Scientist: The surface this nanobody covers is a largely hydrophobic helical face, with neighboring strands and loops, on a bacterial luciferase-like monooxygenase.

The target is: MDYGLSFLPDIAEESYTAAEYFQSALMLSKMADEAGFKTIKMTEHYLHSYGGYCPSPLMFLASVAAITNNIRLMSGCILPVFNHPLQIAANAAMLDAISSGRLDVGFARAYLPYEFSAFEVDMDSSREKYQETISAVKQLWIEKNVNINSNFFNFNQANSLPRPTQNPYPPLWGAAVNS

The starting nanobody is: QVQLVESGGGLVQAGGSLRLSCAVSGRSVSEIDMGWFRQAPGKEREFVAGILAIEGLSYVADSAKGRFTISRDNAKNSVYLQMDSLKPEDTALYYCAADSRGLDLFFTYPKAYDYWGQGTQVTVSS

Co-folded model of the target and the binder:
């Protein structure tokens, strides 16, 4: 069965609490796993309920991992321009381990001006930051003693832990993930 | 316009069985999310079971799991609640509900449903 679920409801918030939202999403994830659905997908958004509530798709998917056995877990998507590559690399590998290798990592560019403003990220250089962050994450998963010096982040002798469970790392999705 | 007509309620002894039916008109039962809710006197309306338009997705509330089964018959455009091993605590007015808007995520909450039947009484005697 090749059905997938994506948790991106466009709902007026006054109707439901955050607890109702996440408890319902977890219940539906367990049902989907038991029914043989292939994938659960969760997005990353901040500050407004547009596209649902999920500032941390990896945190939500970790909760799904704990209550499911077979369904794949997809960040659809992480926003590299708002997350440090050390955090992405470590947290994704941790979830990959918790799920016994069921993680798929999707990356997307952000495009909402108010998020860029709130995170103090320059929209004009956001494509470069997107590409460099993904490149750094891939290095951190594969290599030891990583040194990165760029306009966006600098670190030396970084050994990202844990290492991914999947070889060479979780499947990646999104623009420029294979460049 | 969706219309829902429940039937099959009644008086039954504890340990007995009933089958509730919900006849749907105005939409195909295969294209909408359907739920059963119940309300006992002095209590809020409570989710019992749901069947989503997505094939193979159904859920029964923990209080009824193992005793109740929800099913759909596309040819008769109907949804059924088979209730076995009934207890006095199951005594309530049972409602069929439909969500024509496709808000799958919140299917256990009454406010997610835009169409409701009139209800059918189930009374379980000890």
């Amino acid at each position: 069965m090749d059905y997938g679920l994506s948790f991106l409801p466009d709902i007026a918030e006054e109707s439901y609490t955050a607890a109702e939202y996440f408890q319902s999403a977890l219940m539906l994830s367990k049902m989907a796993d038991e029914a043989g659905f292939k994938t659960i997908k969760m997005t990353e958004h901040y500050l407004h309920s547009y596209g649902g509530y999920c500032p941390s798709p990896l945190m939500f998917l970790a909760s799904v991992a704990a209550i499911t056995n077979n369904i794949r877990l997809m960040s659809g998507c992480i926003l590299p321009v708002f997350n440090h590559p050390l955090q992405i690399a470590a947290n994704a590998a941790m979830l990959d381990a918790i799920s016994s290798g069921r993680l798929d990592v999707g990356f997307a560019r952000a495009y909402l001006p108010y998020e860029f403003s709130a995170f103090e990220v320059d929209m004009d250089s956001s494509r470069e930051k997107y590409q460099e962050t993904i490149s750094a994450v891939k290095q951190l998963w594969i290599e030891k003693n990583v040194n990165i010096n760029s306009n966006f982040f600098n670190f030396n002798q970084a050994n990202s832990l844990p290492r991914p469970t999947q070889n060479p790392y979780p499947p990646l999705w999104g623009a420029a993930v294979n460049s | 316009q969706v219309q829902l007509v429940e039937s099959g309620g009644g008086l039954v002894q504890a340990g007995g069985s009933l089958r509730l039916s919900c006849a749907v008109s105005g939409r195909s039962v295969s294209e909408i999310d359907m739920g059963w809710f119940r309300q006992a006197p002095g209590k809020e309306r409570e989710f019992v079971a749901g069947i989503l338009a997505i094939e193979g997705l159904s859920y029964v509330a923990d209080s009824a799991k193992g005793r109740f089964t929800i099913s759909r018959d596309n040819a008769k455009n109907s949804v059924y609640l088979q209730m076995d091993s009934l207890k006095p605590e199951d005594t309530a007015l049972y409602y069929c509900a439909a969500d024509s808007r496709g808000l799958d995520l919140f299917f256990t909450y009454p406010k997610a449903y835009d169409y409701w039947g009139q209800g059918t009484q189930v009374t379980v005697s000890s």

Colleague: All structures and binding effects here are predicted, not measured. Numbering runs sequentially along each chain, without an antibody scheme. Mutated residues are always the binder's, and the residues they touch are the target's.

Scientist: What about Leu52Val + Tyr59His, in the CDR2 loop? Leu52 grazes Leu28 and Met31, while Tyr59 rests on Met27 and Met31.

Colleague: The pair is predicted to be strongly deleterious, and no reliable pose emerges. Smaller side chains may cover the methionines poorly.

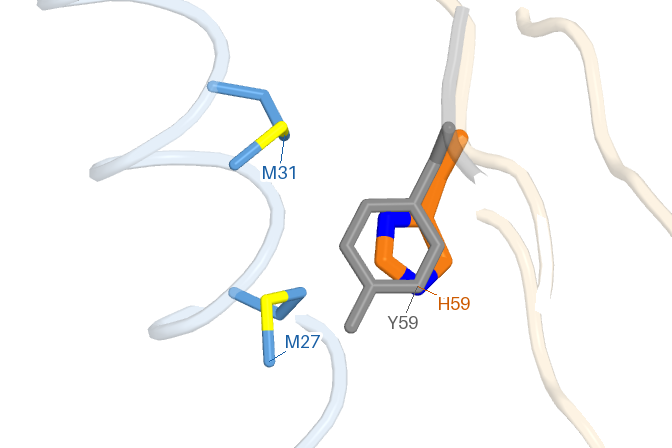
Tyr59His is shown beside Met27 and Met31, with the old side chain gray, the new one orange and target residues blue. The close-ups each come from a single predicted structure, whose polar contacts are dashed; some don't hold up in repeat predictions, and the text doesn't count them.

Scientist: And Leu105Phe + Tyr109Asn, in CDR3? Leu105 nestles among Phe7, Tyr21, Ser24, Ala25 and Leu28; Tyr109 meets Glu20.

Colleague: This candidate greatly underperforms the start in silico, without a dependable pose. Phenylalanine may crowd that hollow, and asparagine gives up a ring.

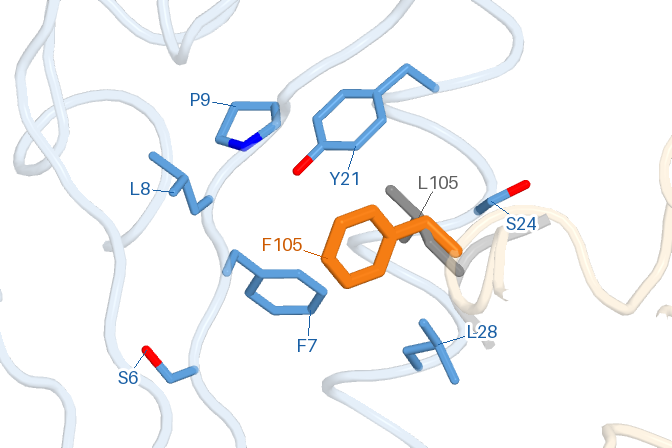
Leu105Phe appears among target residues including Phe7, Tyr21, Ser24 and Leu28.

Scientist: How about Ser58Thr + Leu105Val + Tyr109Phe? That revisits both positions and adds Ser58, which brushes Met31.

Colleague: It is predicted to be beneficial and becomes the running best. Thr58 still brushes Met31, Val105 keeps leucine's partners except Leu28, and Phe109 reaches Tyr16 as well as Glu20. Elsewhere in the binder, Phe107 gains Leu28 and Thr108 loses Met27. The added aromatic packing may help, but no mutation is isolated.

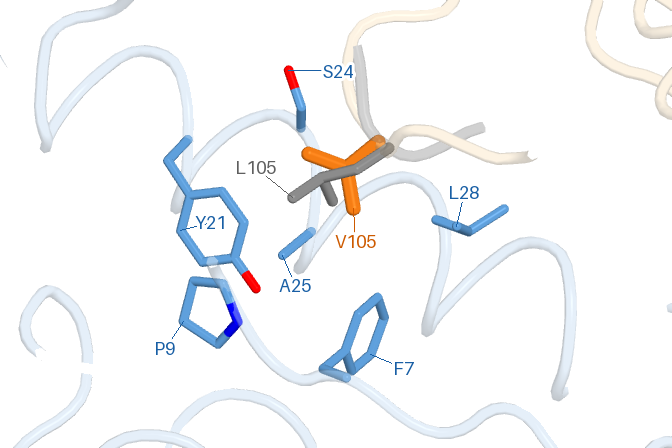
Leu105Val faces target Phe7, Pro9, Tyr21, Ser24, Ala25 and Leu28.

Scientist: What of Val105Leu + Lys111Gly + Ala112Gly? Val105 occupies the hollow, Lys111 hydrogen-bonds to the Ser15 backbone and lies against Tyr16, and Ala112 skims Tyr16.

Colleague: By the model, it is far less likely to bind, and its placement is uncertain. Leu105 fits in the starting design, so I suspect the glycines, which remove side chains and can loosen a loop.

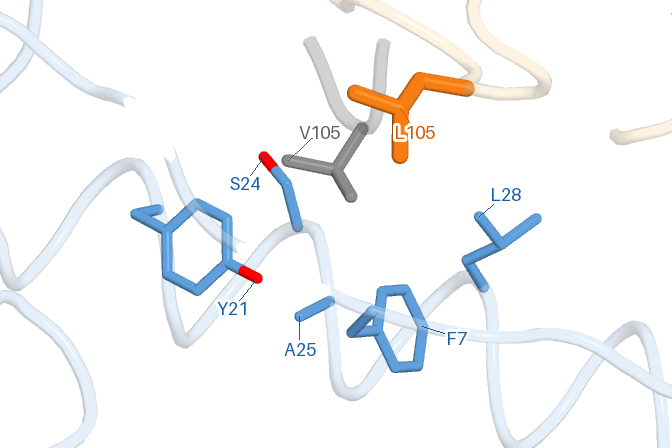
Val105Leu is overlaid on the earlier pose, near target Phe7, Tyr21 and Leu28.

Scientist: And Phe109Leu + Lys111Ser, replacing the residues against Ser15, Tyr16 and Glu20?

Colleague: These are predicted to destabilize the complex severely, leaving no trustworthy pose. Serine is probably too short to replace lysine's contacts.

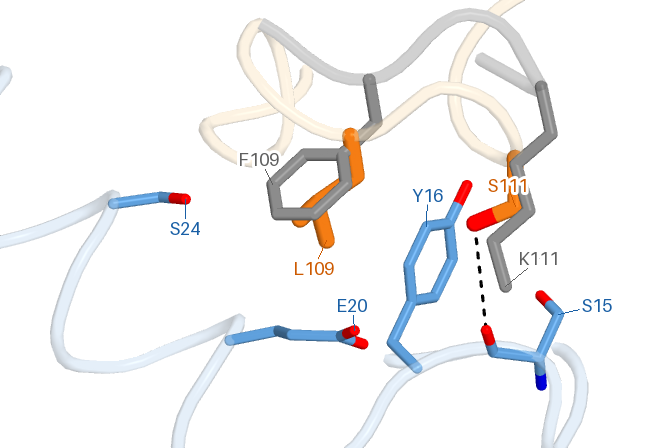
Phe109Leu + Lys111Ser is drawn with target Ser15, Tyr16, Glu20 and Ser24.

Scientist: What about Phe107Tyr + Phe109Leu? Phe107 covers Met27, Leu28 and Met31; Phe109 covers Tyr16 and Glu20.

Colleague: The prediction is roughly neutral, so the running best stays. However, the pose changes: Tyr107 touches Val177 and Ser179, and Leu109 touches Ser179. That says little about their fit at the original site.

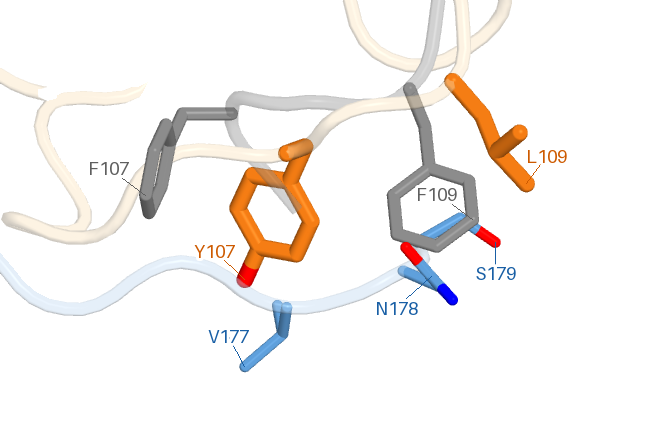
Phe107Tyr + Phe109Leu appears by target Val177, Asn178 and Ser179, with the old binder overlaid on the new pose.

Scientist: How does Leu103Arg + Lys111Arg fare? Leu103 scarcely reaches Leu5, and Lys111 holds Ser15 and Tyr16.

Colleague: It outperforms in silico and is the new running best. Arg111 retains both contacts and adds a salt bridge to Glu20. Arg103 has no stable partner, and binder Phe107 loses Leu28. Charge pairing may contribute, though the two arginines' effects cannot be separated.

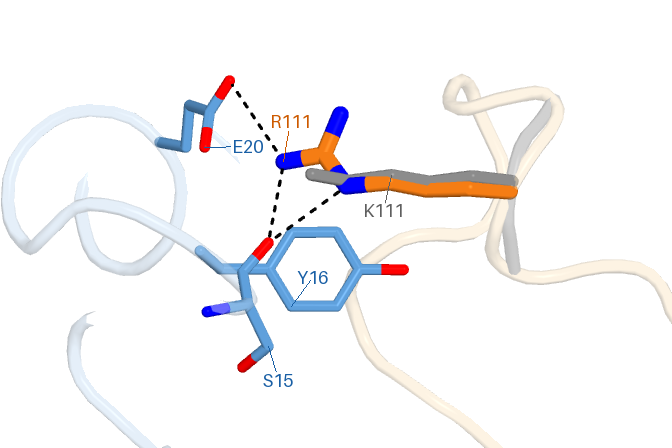
Lys111Arg sits beside target Ser15, Tyr16 and Glu20.

Scientist: And Leu57Glu + Tyr59Phe + Phe106Glu? Leu57 touches Met31 and Phe37, Tyr59 both methionines, and Phe106 Ile11, Tyr16 and Tyr21.

Colleague: Binding becomes much less likely, by the model, with no convincing pose. Burying carboxylates against hydrophobic side chains is probably costly.

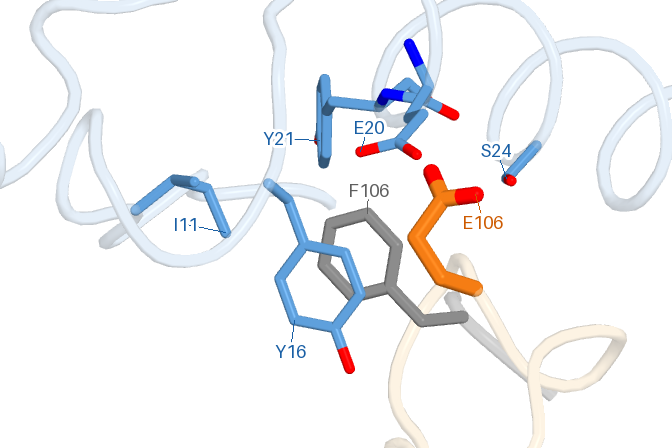
Phe106Glu is laid onto the earlier pose, near target Ile11, Tyr16 and Tyr21.

Scientist: What of Leu57His + Arg103Tyr + Phe109Asp? Leu57 meets Met31 and Phe37, Arg103 nothing steadily, and Phe109 Tyr16 and Glu20.

Colleague: It underperforms badly in silico and lacks a reliable pose. Asp109 may repel target Glu20, while histidine makes a greasy contact more polar.

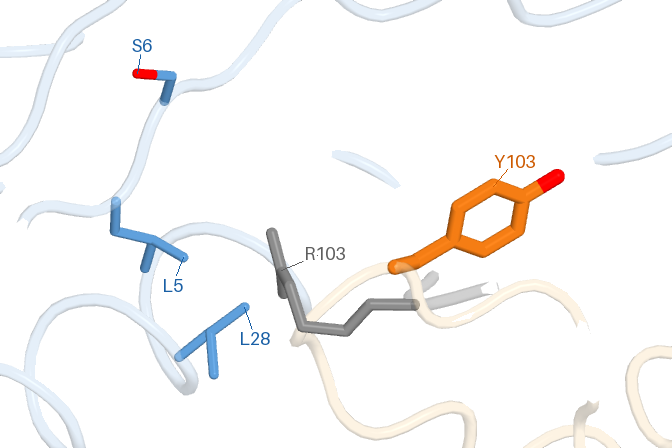
Arg103Tyr is superimposed on the earlier pose, by target Leu5, Ser6 and Leu28.

Scientist: Consider Glu55Asn + Leu57Pro + Arg111Ile. Glu55 lies against Tyr3 and Phe37, Leu57 against Met31 and Phe37, and Arg111 engages Ser15, Tyr16 and Glu20.

Colleague: The predicted effect is highly deleterious, with the pose unresolved. Isoleucine cannot supply arginine's polar bonds, and proline may distort CDR2.

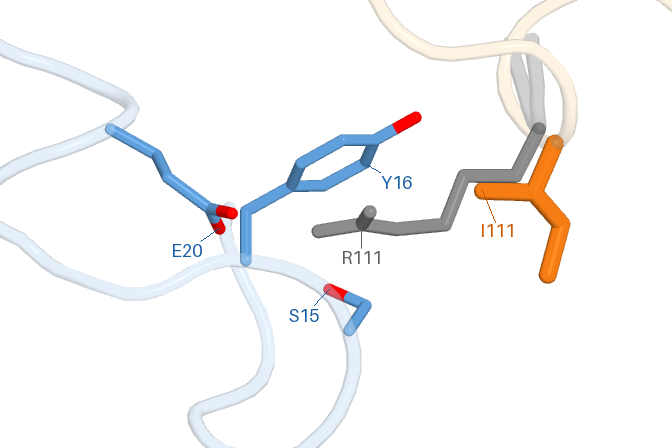
Arg111Ile is placed on the earlier pose, beside target Ser15, Tyr16 and Glu20.

Scientist: And Leu52Pro + Ile54His? Leu52 skims Leu28 and Met31, while Ile54 leans on Phe37.

Colleague: They are predicted to destabilize the complex greatly, and no firm pose remains. Backbone strain or lost hydrophobic packing could be responsible.

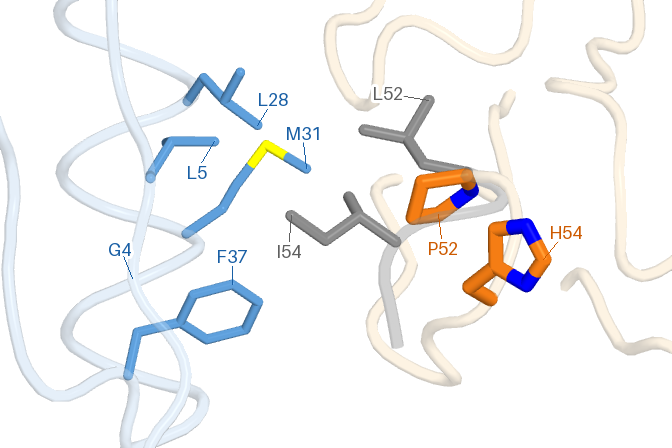
Leu52Pro + Ile54His is overlaid on the earlier pose, near target Leu28, Met31 and Phe37.

Scientist: What about Phe109Leu + Arg111Lys, where both old residues meet Tyr16 and Glu20, and arginine also bonds to Ser15?

Colleague: This underperforms in silico. Both replacements preserve those contacts, salt bridge included, and binder Val105 gains Leu28, so the contacts don't explain the decline.

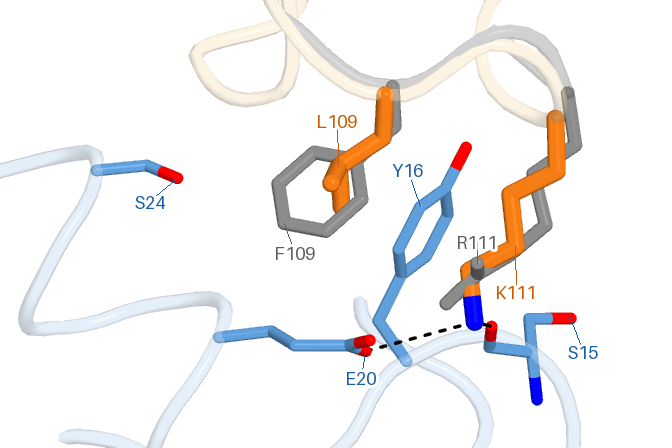
Phe109Leu + Arg111Lys is shown with target Ser15, Tyr16, Glu20 and Ser24.

Scientist: How about Arg103Trp + Val105Arg? Arg103 lacks a steady partner; Val105 sits against Phe7, Tyr21 and Ser24.

Colleague: The model makes this candidate far less likely to bind and cannot place it confidently. A long, charged side chain probably suits valine's hollow poorly.

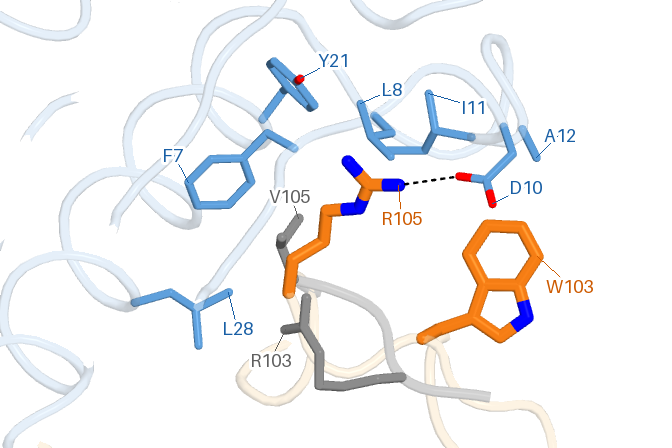
Arg103Trp + Val105Arg appears with target residues including Phe7, Tyr21 and Leu28.

Scientist: And Tyr59Ile + Arg103Leu + Arg111Tyr? Tyr59 covers the methionines, Arg103 remains unengaged, and Arg111 holds Ser15, Tyr16 and Glu20.

Colleague: It is predicted to be strongly deleterious, with no secure pose. Earlier designs accommodate Leu103, which points toward losing the ring at 59 or the charge at 111.

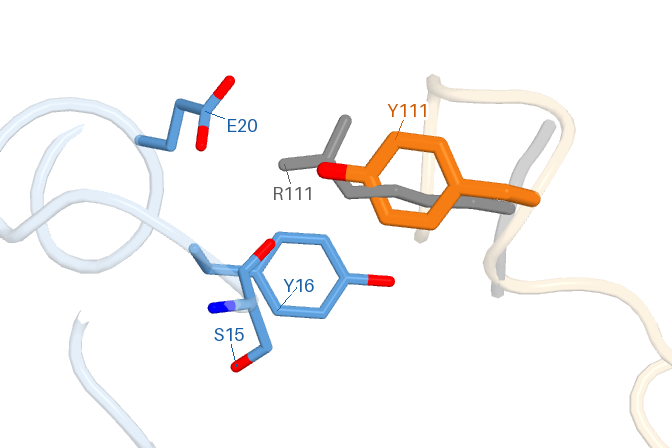
Arg111Tyr is laid onto the earlier pose, by target Ser15, Tyr16 and Glu20.

Scientist: What of Glu55Asp + Phe106Ser? Glu55 contacts Tyr3 and Phe37; Phe106 contacts Ile11, Tyr16 and Tyr21.

Colleague: In silico it underperforms by a wide margin, and its pose is doubtful. Serine likely leaves a gap in that aromatic cluster, although aspartate may contribute.

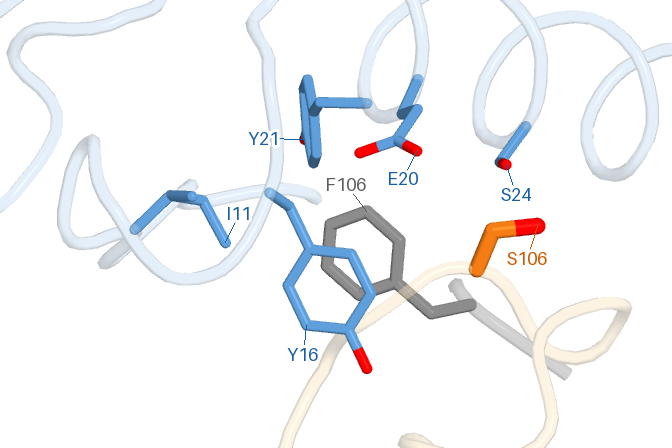
Phe106Ser is superimposed on the earlier pose, among target Ile11, Tyr16 and Tyr21.

Scientist: Take Glu55Ile + Phe107Leu + Phe109Tyr. Glu55 meets Tyr3 and Phe37, Phe107 the methionines, and Phe109 Tyr16 and Glu20.

Colleague: Marked destabilization is predicted, without a clear pose. The start tolerates Tyr109, so suspicion falls on Ile55 or on losing the ring at 107, since methionines pack well against aromatics.

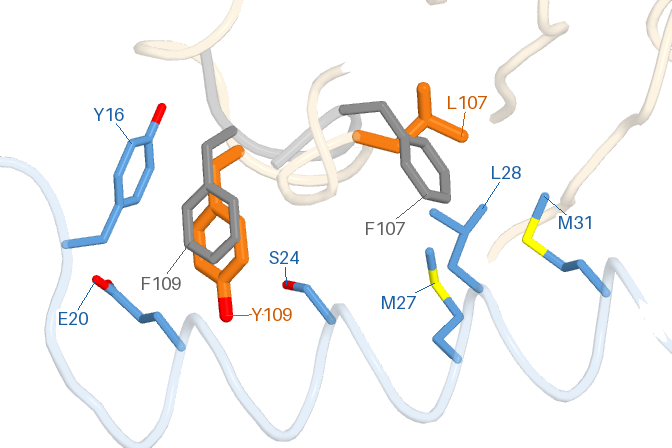
Phe107Leu + Phe109Tyr is drawn with target residues including Tyr16, Glu20, Met27 and Met31.

Scientist: And Glu55Gly + Asp104Ala? Glu55 rests on Tyr3 and Phe37, while Asp104 has no consistent contact.

Colleague: This is predicted to be strongly beneficial and becomes the running best. Gly55 only grazes Tyr3 and Phe37, and Ala104 brushes Leu28, so new contacts hardly explain it. Removing negative charge beside a hydrophobic surface may lower the cost of shedding water.

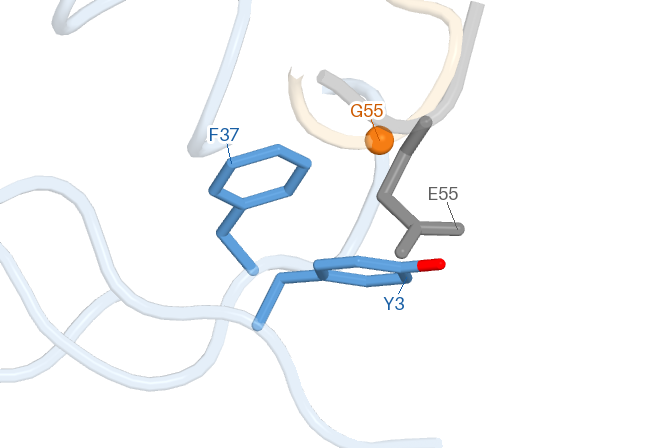
Glu55Gly is shown beside target Tyr3 and Phe37.

Scientist: What about Val105Leu + Phe106Met? Val105 touches Phe7, Tyr21, Ser24 and Ala25; Phe106 touches Ile11, Tyr16 and Tyr21.

Colleague: It is less likely to bind, by the model. Leu105 keeps valine's partners, while Met106 retains the tyrosines but trades Ile11 for Glu20 and Ser24. A flexible chain may fill this site less well than a ring, though leucine could share responsibility.

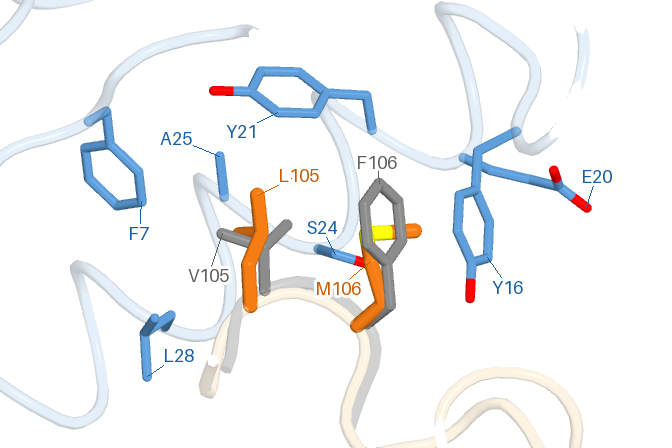
Val105Leu + Phe106Met appears with target residues including Phe7, Tyr16, Glu20, Tyr21 and Ser24.

Scientist: Which candidate is best overall?

Colleague: The one carrying Glu55Gly + Ser58Thr + Leu103Arg + Asp104Ala + Leu105Val + Tyr109Phe + Lys111Arg. It far outperforms the start in silico, with a confidently predicted interface.

Its sequence is: QVQLVESGGGLVQAGGSLRLSCAVSGRSVSEIDMGWFRQAPGKEREFVAGILAIGGLTYVADSAKGRFTISRDNAKNSVYLQMDSLKPEDTALYYCAADSRGRAVFFTFPRAYDYWGQGTQVTVSS

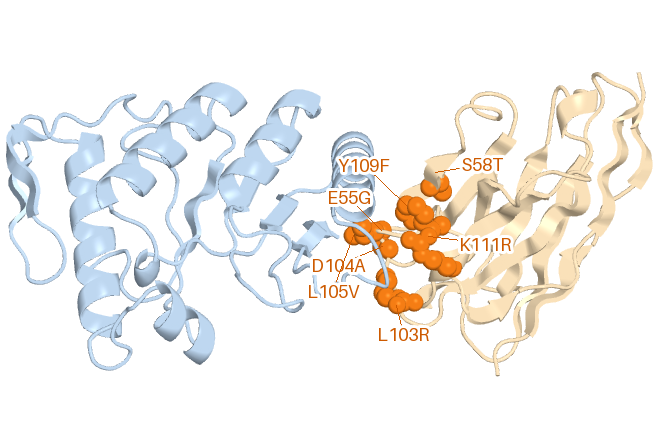
The whole final complex shows the target in pale blue, the binder in pale orange and side chains changed from the start as orange spheres.

Scientist: So what does this target want from a binder?

Colleague: The predictions favor hydrophobic coverage with a positive charge at its edge. Aliphatic Ile54 and Leu57 cover target Phe37, with Leu57 also reaching Met31 and Ala32. Aromatic Tyr59 and Phe107 cover target Met27 and Met31. Compact Val105 fits between target Phe7 and the helix, Phe106 joins target Ile11, Tyr16 and Tyr21, and Phe109 lies on target Tyr16 and Glu20. Position 111 favors a long, positive side chain that reaches the target's Ser15 backbone and Glu20.

The predictions also favor small, uncharged residues at 55 and 104, taken together. They disfavor charges within the hydrophobic contacts, much greater bulk at 105, prolines in CDR2 and loss of the contacting rings. Because every candidate combines mutations, each single-position preference remains an inference.